User: The target is the biopolymer transporter ExbD from Burkholderiales, possibly just one domain: MAQGVKVDLPQAKALNEDKPPIAVSFARDGKAYVGKTAVDATQLLPAIEREASGDRTRRVEIRGDKALAYGRVIEAMGEISAAGYGRIALVSEPPGGQ

The starting antibody Fv is: VH: EVQLVESGGGLVQPGRSLRLSCTTSGFTFSTKPISWFRQAPGKGLEWVGFILPKAVDGTAEYAAFVKGRFTISRDDSRSIAYLQMTSLKPEDTAVYYCSRLDLKKEPKEYWGQGTLVTVSS VL: DILMTQTPLSLSVTPGQPASISCKSSQSLVDSNGYTLLYWYLQKPGQSPQLLIYEVSNRASGVPERFSGSGSGTDFTLKIRRVEAEDVGVYYCMQGSLITHTFGQGTKVEIK

In silico complex, binder last:
Amino acid sequence: MAQGVKVDLPQAKALNEDKPPIAVSFARDGKAYVGKTAVDATQLLPAIEREASGDRTRRVEIRGDKALAYGRVIEAMGEISAAGYGRIALVSEPPGGQ
Amino acid sequence: EVQLVESGGGLVQPGRSLRLSCTTSGFTFSTKPISWFRQAPGKGLEWVGFILPKAVDGTAEYAAFVKGRFTISRDDSRSIAYLQMTSLKPEDTAVYYCSRLDLKKEPKEYWGQGTLVTVSS
Amino acid sequence: DILMTQTPLSLSVTPGQPASISCKSSQSLVDSNGYTLLYWYLQKPGQSPQLLIYEVSNRASGVPERFSGSGSGTDFTLKIRRVEAEDVGVYYCMQGSLITHTFGQGTKVEIK
């Protein structure tokens, strides 16, 4: 059973290094961003799907001020979860600028 | 049908602790935030806190008047949320409600019937 | 903490007459995305609270058209165009952010 040696090396270590999360953020003007791409509400999920390239095990991070509307966070989470993404995190960002 | 049922209320002396349970059924508990509210007899509603699903980091937030004394937790395997209350004061006397709130688009709100906590000598 | 102040705290209304309830917040309720975090609830006697209005002016499902909400920033109003007997109860405004939720003191509405 020599095949066990080849399987243990690089693949075992790679299991601990997930791809970067798919970042979703909201700007003050009501636009969302998926990574660097500005999207409106109808394009949010399509942009996440494109960034994931069919891999729904990817982590999705919803980034924004903790003063965000509770209902808007729940709405976004519901849409992303309904599409099959089971790893969703809320990550605070400092308000404002560059 | 969606149900939330609070339990664990009763008479307790000041300075003591009490744990309330929110037993749920009829929905996928692990994906929903759970909120706790209270209402002193003859008084207005007060938000106590909420806990987010673990998929959304599982963070709990609290009203200032209970921070450091109350802890919200969840057991997704049993579909139960908890409110652990410590250092109880007479001002904590209230009917305690758990709720599943959705405050946006087709909001659906489900509230329990409440459980009374009386803090008195 | 954000303070929410309702006026009046009590209203006695003849059926068919209008009612108006004011809610003021100690700071702007506009979030970083431009949404305004103001909600209205009714607690009828012996019942759990129910949502009437979300995000200032949107009626929740099943809420009659006689209820309307308005306002911006820190000043908000709930109006009942023609009060009916089933509108009796305590009305609360609430702010709903991820940091905290805060209720006003409540406005008790009674029928004369």

Where do they meet?

Model: Along the target's helical stretch from Tyr70 to Ala82, the loop before it, and strand residues including Phe26 and Ile88. H: and L: mark the antibody's heavy and light chains, each numbered sequentially; unprefixed residues are the target's. The structures and binding effects, however plausible, are all computed rather than measured. Each step is compared with the template, the best design so far.

User: H:Leu52, in CDR-H2, grazes Tyr70 and Leu90. Does H:L52R disrupt the predicted association?

Model: Yes, it does. No reliable pose emerges, perhaps because a long, charged side chain suits these hydrophobic neighbours poorly.

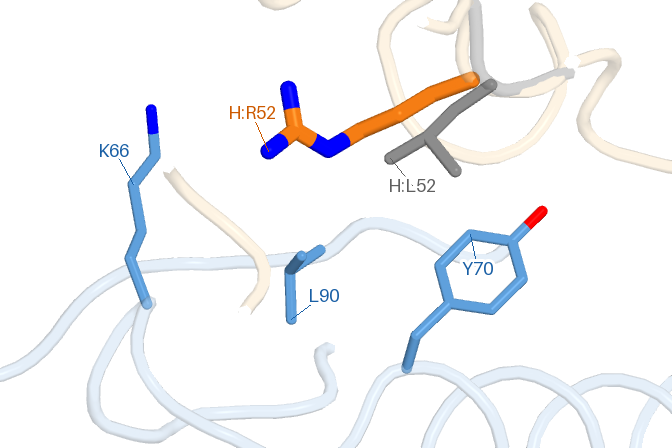
H:L52R laid onto the template's pose near Lys66, Tyr70 and Leu90, with the old side chain gray, the new one orange and target residues blue. Here and below, any dashes link polar atoms that lie close in one sampled model; a bond that most other predictions lack is treated as absent in the text.

User: L:Asp31, in CDR-L1, rests against Leu68 and hydrogen-bonds to Ala69's backbone. Describe the change in predicted affinity from L:D31L.

Model: It falls, and the pose becomes uncertain. Leucine's side chain cannot make that hydrogen bond, which probably matters.

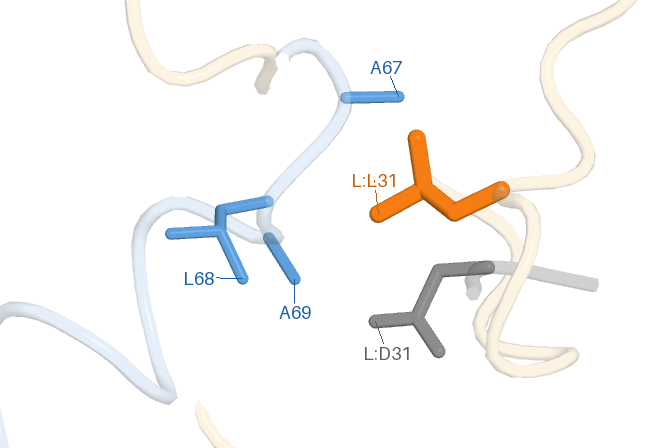
L:D31L beside Ala67, Leu68 and Ala69.

User: L:Asn33 lies against Phe26. Is L:N33D something I'd regret ordering?

Model: Probably; predicted binding gets worse, with no dependable pose. The shape hardly changes, so a negative charge beside the aromatic ring may be responsible.

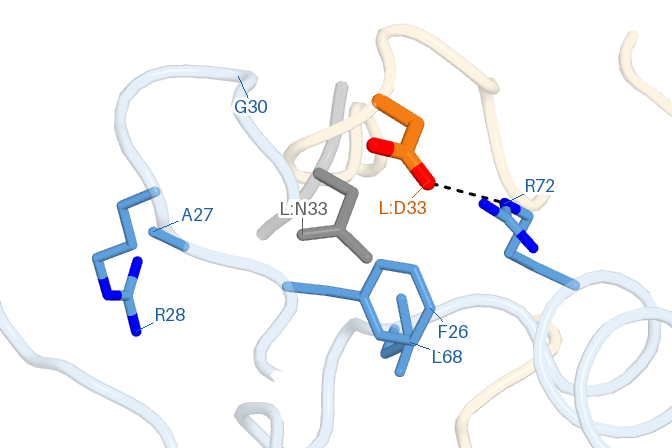
L:N33D near Phe26, Arg28 and Arg72.

User: L:Ile99, in CDR-L3, touches Lys66. Is the L:I99Q variant a stronger binder than the template?

Model: Yes, it is predicted to be stronger and becomes the template. L:Gln99 keeps the contact and adds a backbone-to-backbone hydrogen bond with Lys66, which L:Leu98 now touches too. Since that bond is main-chain, glutamine probably helps by letting the loop settle closer.

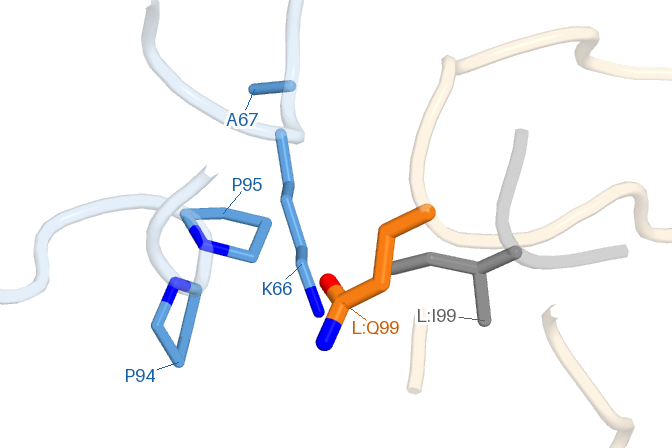
L:I99Q beside Lys66 and Ala67.

User: L:Ser97 sits against Ala67. Would L:S97T tighten or loosen the grip?

Model: Loosen it, by prediction, leaving no trustworthy pose. Threonine's extra methyl may crowd the meeting of the two loops.

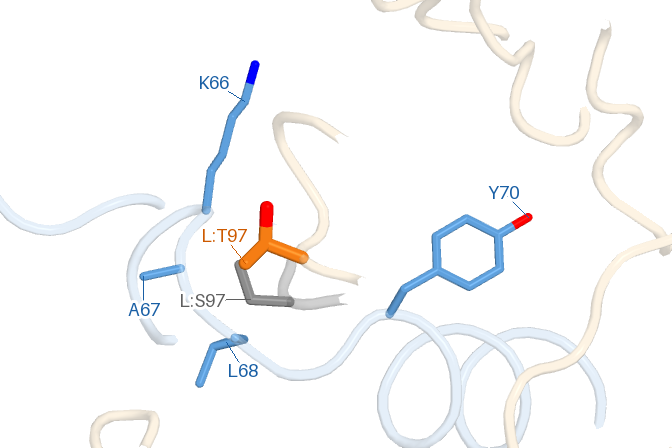
L:S97T near Lys66, Ala67 and Leu68.

User: L:Asp31 holds Leu68 and Ala69, while L:Tyr35 lies against Arg72 and hydrogen-bonds to it. Should I expect L:D31N with L:Y35R to boost binding?

Model: No, expect a steep decline, with no clear pose. Losing a negative charge and adding a positive one near Arg72 may be unfavorable, but this step cannot separate the swaps.

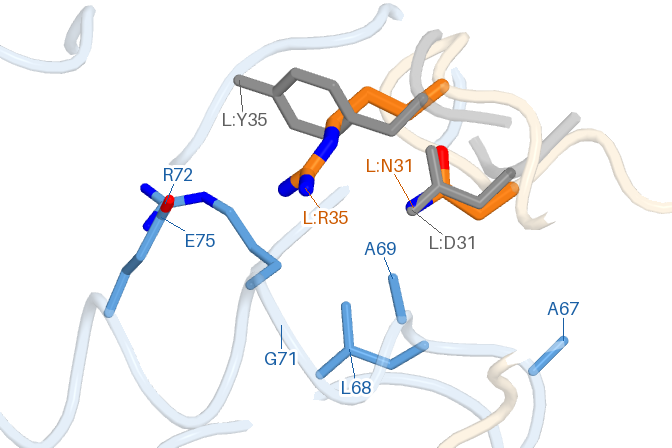
L:D31N and L:Y35R near Leu68, Ala69, Arg72 and Glu75.

User: Does L:D31P, replacing that same aspartate at Leu68 and Ala69, disrupt association?

Model: Yes, predicted association suffers and the pose is unresolved. Like leucine, proline lacks a hydrogen-bonding side chain, and it may also distort the loop.

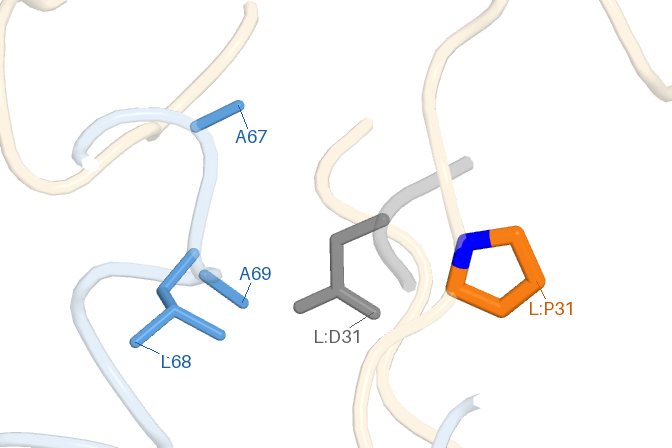
L:D31P beside Ala67, Leu68 and Ala69.

User: H:Asp102, in CDR-H3, only brushes Tyr70, Gly71 and Ile74. What happens to predicted affinity with H:D102V?

Model: It falls sharply, and no convincing pose remains. Such light contacts don't explain that; the aspartate may support its own loop's shape.

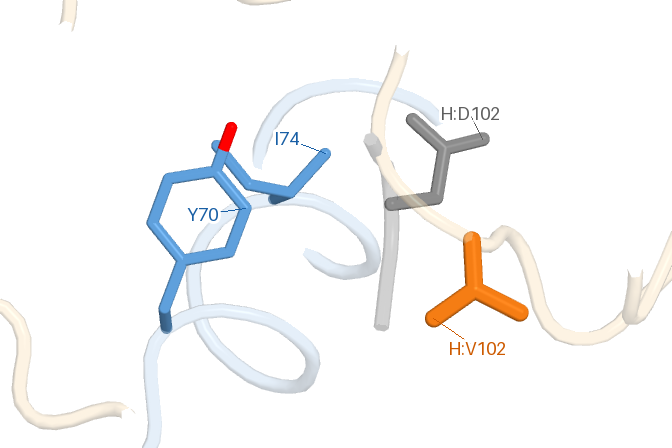
H:D102V laid onto the template's pose near Tyr70 and Ile74.

User: H:Pro53 has no consistent target contact in this template, and L:Gly96 shares a backbone hydrogen bond with Tyr70. Would I regret ordering H:P53F with L:G96A?

Model: No, predicted binding improves greatly, and both carry forward. H:Phe53 reaches Met77 and Ser81, while L:Ala96 keeps the backbone bond. H:Ala55 gains Gly86, and H:Pro33 loses Tyr70. Covering the methionine and stiffening CDR-L3 could each help, but neither swap is tested alone.

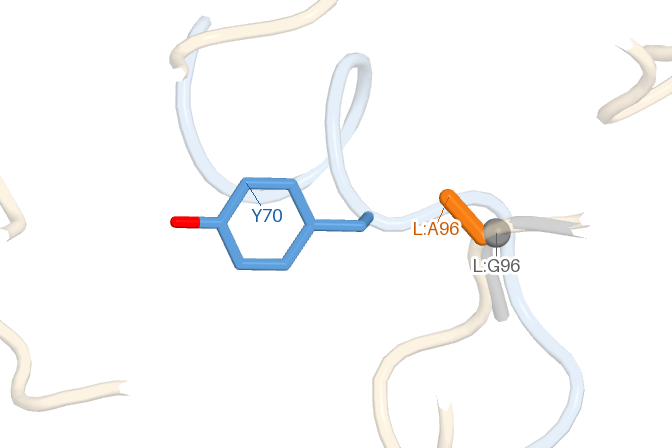
L:G96A beside Tyr70.

User: L:His101 leans on Tyr70. Is the L:H101L variant stronger than the template?

Model: No, it is modelled as weaker. Leucine scarcely reaches Tyr70, and H:Leu101 loses its backbone hydrogen bond to that residue, despite gains elsewhere. Histidine's flat ring probably fits the tyrosine better.

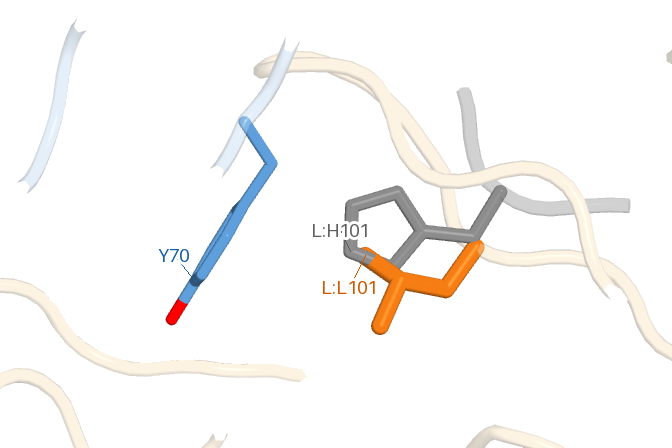
L:H101L beside Tyr70.

User: L:Tyr35 lies against Arg72, and L:Ser97 against Ala67. Would L:Y35R with L:S97T tighten or loosen the grip?

Model: The prediction is looser. L:Thr97 still touches Ala67. L:Arg35 forms a salt bridge with Glu75 but sits close to the like-charged Arg72, which loses its bridge to L:Glu55. Repulsion may contribute, though either swap could be responsible.

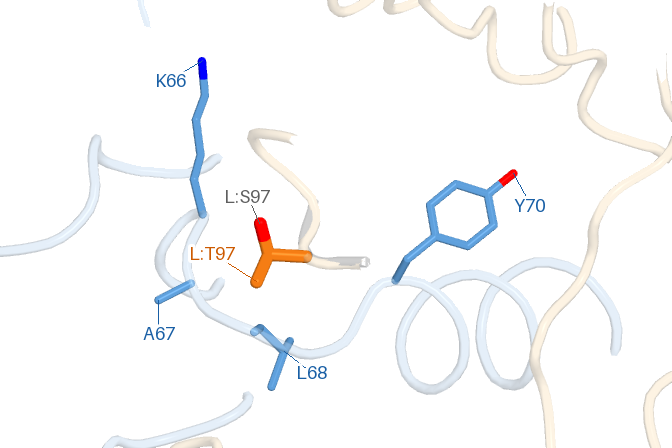
L:S97T near Lys66, Ala67 and Tyr70.

User: Should I expect a boost from L:S97T alone on this template, where the serine touches Ala67?

Model: No, expect a large decline. The Ala67 contact survives, but hydrogen bonds from H:Leu101 to Tyr70 and from L:Asn33 to Lys31 disappear. The methyl may nudge the whole fit, though the local contacts don't explain so large a drop.

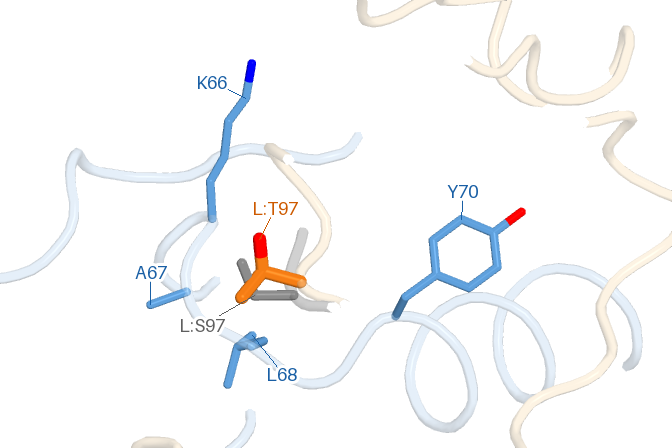
L:S97T near Ala67, Leu68 and Tyr70.

User: H:Phe53 covers Met77 and Ser81. Does H:F53L disrupt association?

Model: No, predicted association is promoted, making this the template. Leucine keeps Met77, and H:Thr31 now meets Gly78, Ser81 and Ala82, although the same two hydrogen bonds are lost. The smaller hydrophobic side chain may let CDR-H1 approach the helix.

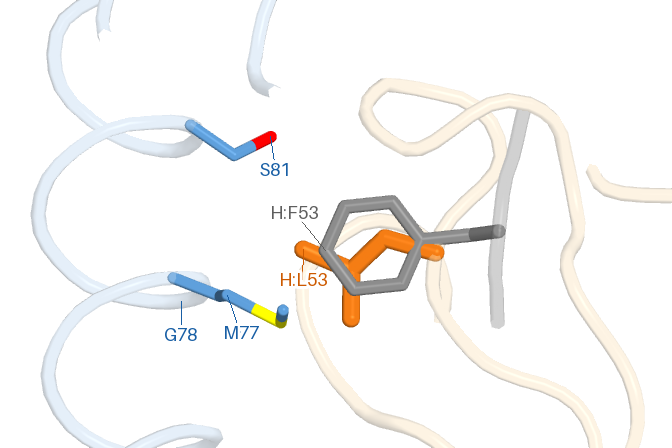
H:F53L beside Met77, Gly78 and Ser81.

User: L:Tyr35 touches and hydrogen-bonds to Arg72. Describe the change in predicted affinity from L:Y35R alone.

Model: It falls. Arginine again sits near Arg72, and the salt bridges from L:Glu55 to Arg72 and H:Lys104 to Glu75 are lost. New CDR-L1 contacts around Arg28 apparently cannot offset the charge clash.

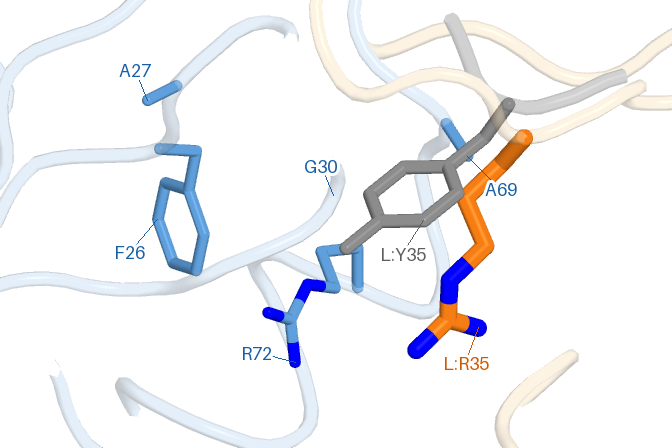
L:Y35R near Phe26, Ala69 and Arg72.

User: L:Ser97 now hydrogen-bonds to Lys66's backbone as well as touching Ala67. Would I regret ordering L:S97T here?

Model: Probably; computed binding is worse. Threonine keeps Ala67 but not the hydrogen bond, and H:Pro33 and H:Leu103 slip off Tyr70. Its repeated losses suggest little room for a branch.

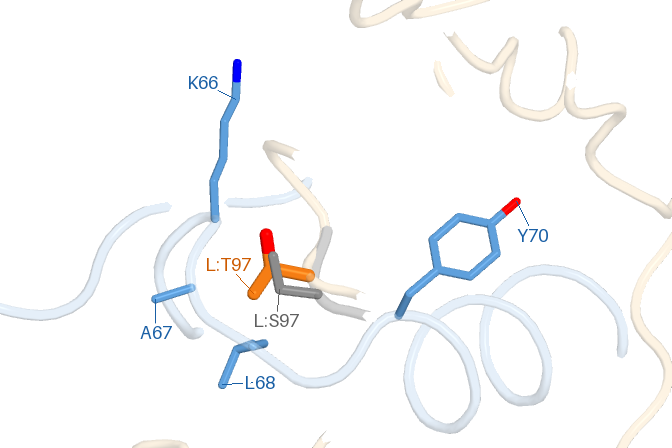
L:S97T near Lys66, Ala67 and Leu68.

User: H:Pro33, in CDR-H1, nestles against Tyr70 and Ile74. Is the H:P33Y variant stronger than the template?

Model: No, it is predicted to be much weaker. Tyrosine touches both, but H:Thr31 loses Gly78, H:Leu103 loses Tyr70, and the H:Lys104 salt bridge breaks. The bulky ring probably displaces the neighbouring contacts.

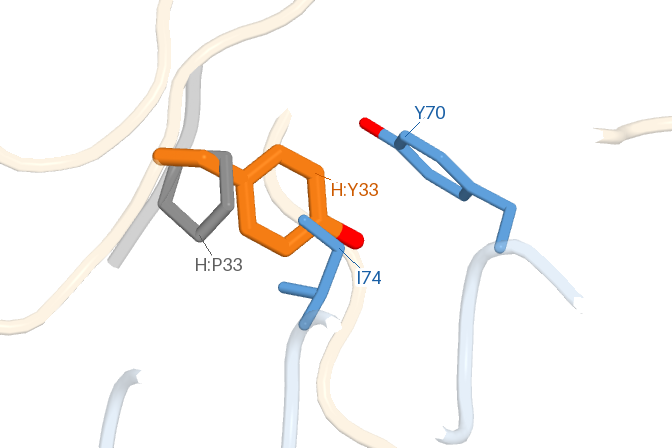
H:P33Y beside Tyr70 and Ile74.

User: H:Leu53 rests on Met77. Would H:L53V tighten or loosen the grip?

Model: Loosen it, in the prediction. Valine still touches Met77, but H:Thr31 loses Gly78, H:Pro33 loses Tyr70, and L:Tyr35 loses its hydrogen bond to Arg72. A shorter side chain branching near the backbone may seat the loops differently.

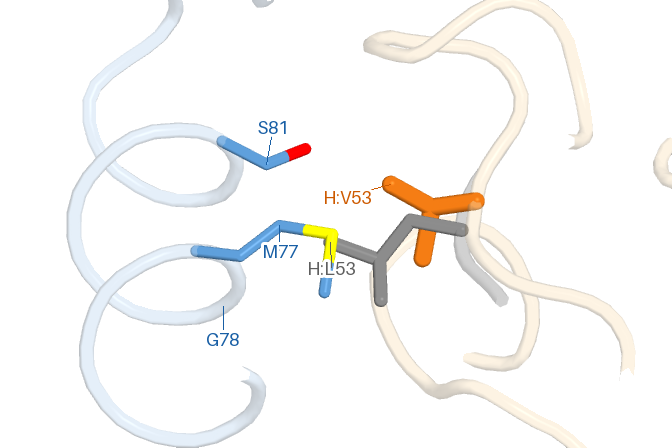
H:L53V beside Met77, Gly78 and Ser81.

User: Should I expect H:L53Q, replacing that same leucine on Met77, to boost binding?

Model: No, expect a decline. Glutamine hydrogen-bonds to Ser81 and Met77's backbone, but the packing on Met77 goes, as does H:Thr31's contact with Gly78. Hydrophobic cover seems more valuable here than polar bonds.

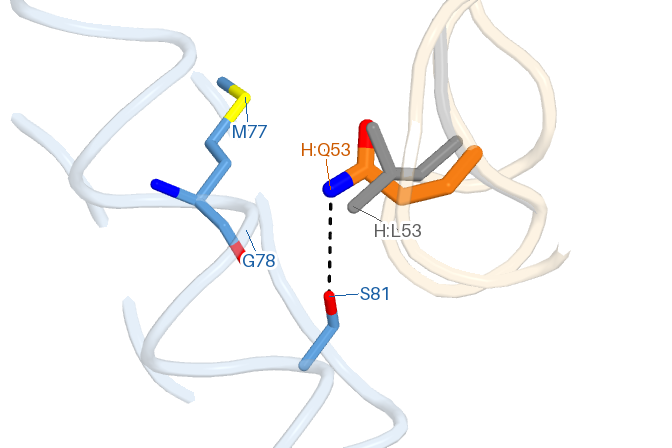
H:L53Q beside Met77, Gly78 and Ser81.

User: Which design is best overall?

Model: The one carrying H:P53L, L:G96A and L:I99Q. It is predicted to bind far better than the start, with moderate confidence in the modelled interface. Its sequence is: VH: EVQLVESGGGLVQPGRSLRLSCTTSGFTFSTKPISWFRQAPGKGLEWVGFILLKAVDGTAEYAAFVKGRFTISRDDSRSIAYLQMTSLKPEDTAVYYCSRLDLKKEPKEYWGQGTLVTVSS VL: DILMTQTPLSLSVTPGQPASISCKSSQSLVDSNGYTLLYWYLQKPGQSPQLLIYEVSNRASGVPERFSGSGSGTDFTLKIRRVEAEDVGVYYCMQASLQTHTFGQGTKVEIK

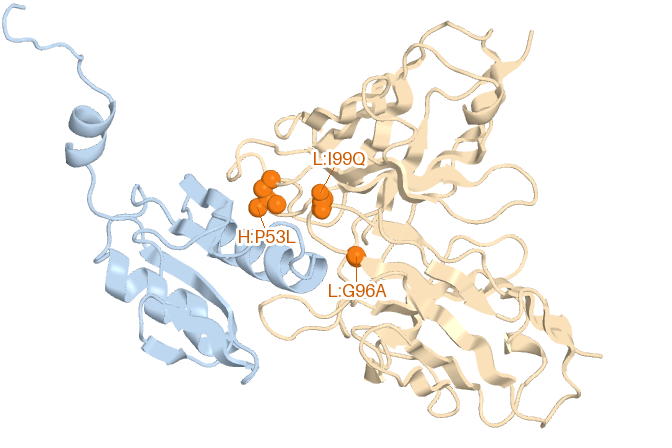
The whole final complex, with the target pale blue, the binder pale orange and side chains that differ from the start as orange spheres.

User: What does this target want from a binder?

Model: The predictions favor a snug enclosure of Tyr70, built from compact H:Pro33, the rings of H:Phe50 and L:His101, and hydrophobic H:Leu103 and L:Leu98. At Met77 they favor a medium hydrophobic side chain, with leucine at H:53 ahead of phenylalanine, valine and glutamine.

Lys66 through Tyr70 offers backbone hydrogen bonds, met by L:Asp31 and by CDR-L3, where small L:Ser97 and polar L:Gln99 are favored. H:Ala55 pairs similarly with Ile88. Charges are best matched, with L:Glu55 and neutral L:Tyr35 at Arg72, and H:Lys104 at Glu75.

The predictions argue against arginine at L:35 or H:52, aspartate at L:33, and extra bulk at H:33 or L:97. They also favor keeping the aspartates at L:31 and H:102, even though the latter hardly touches the target.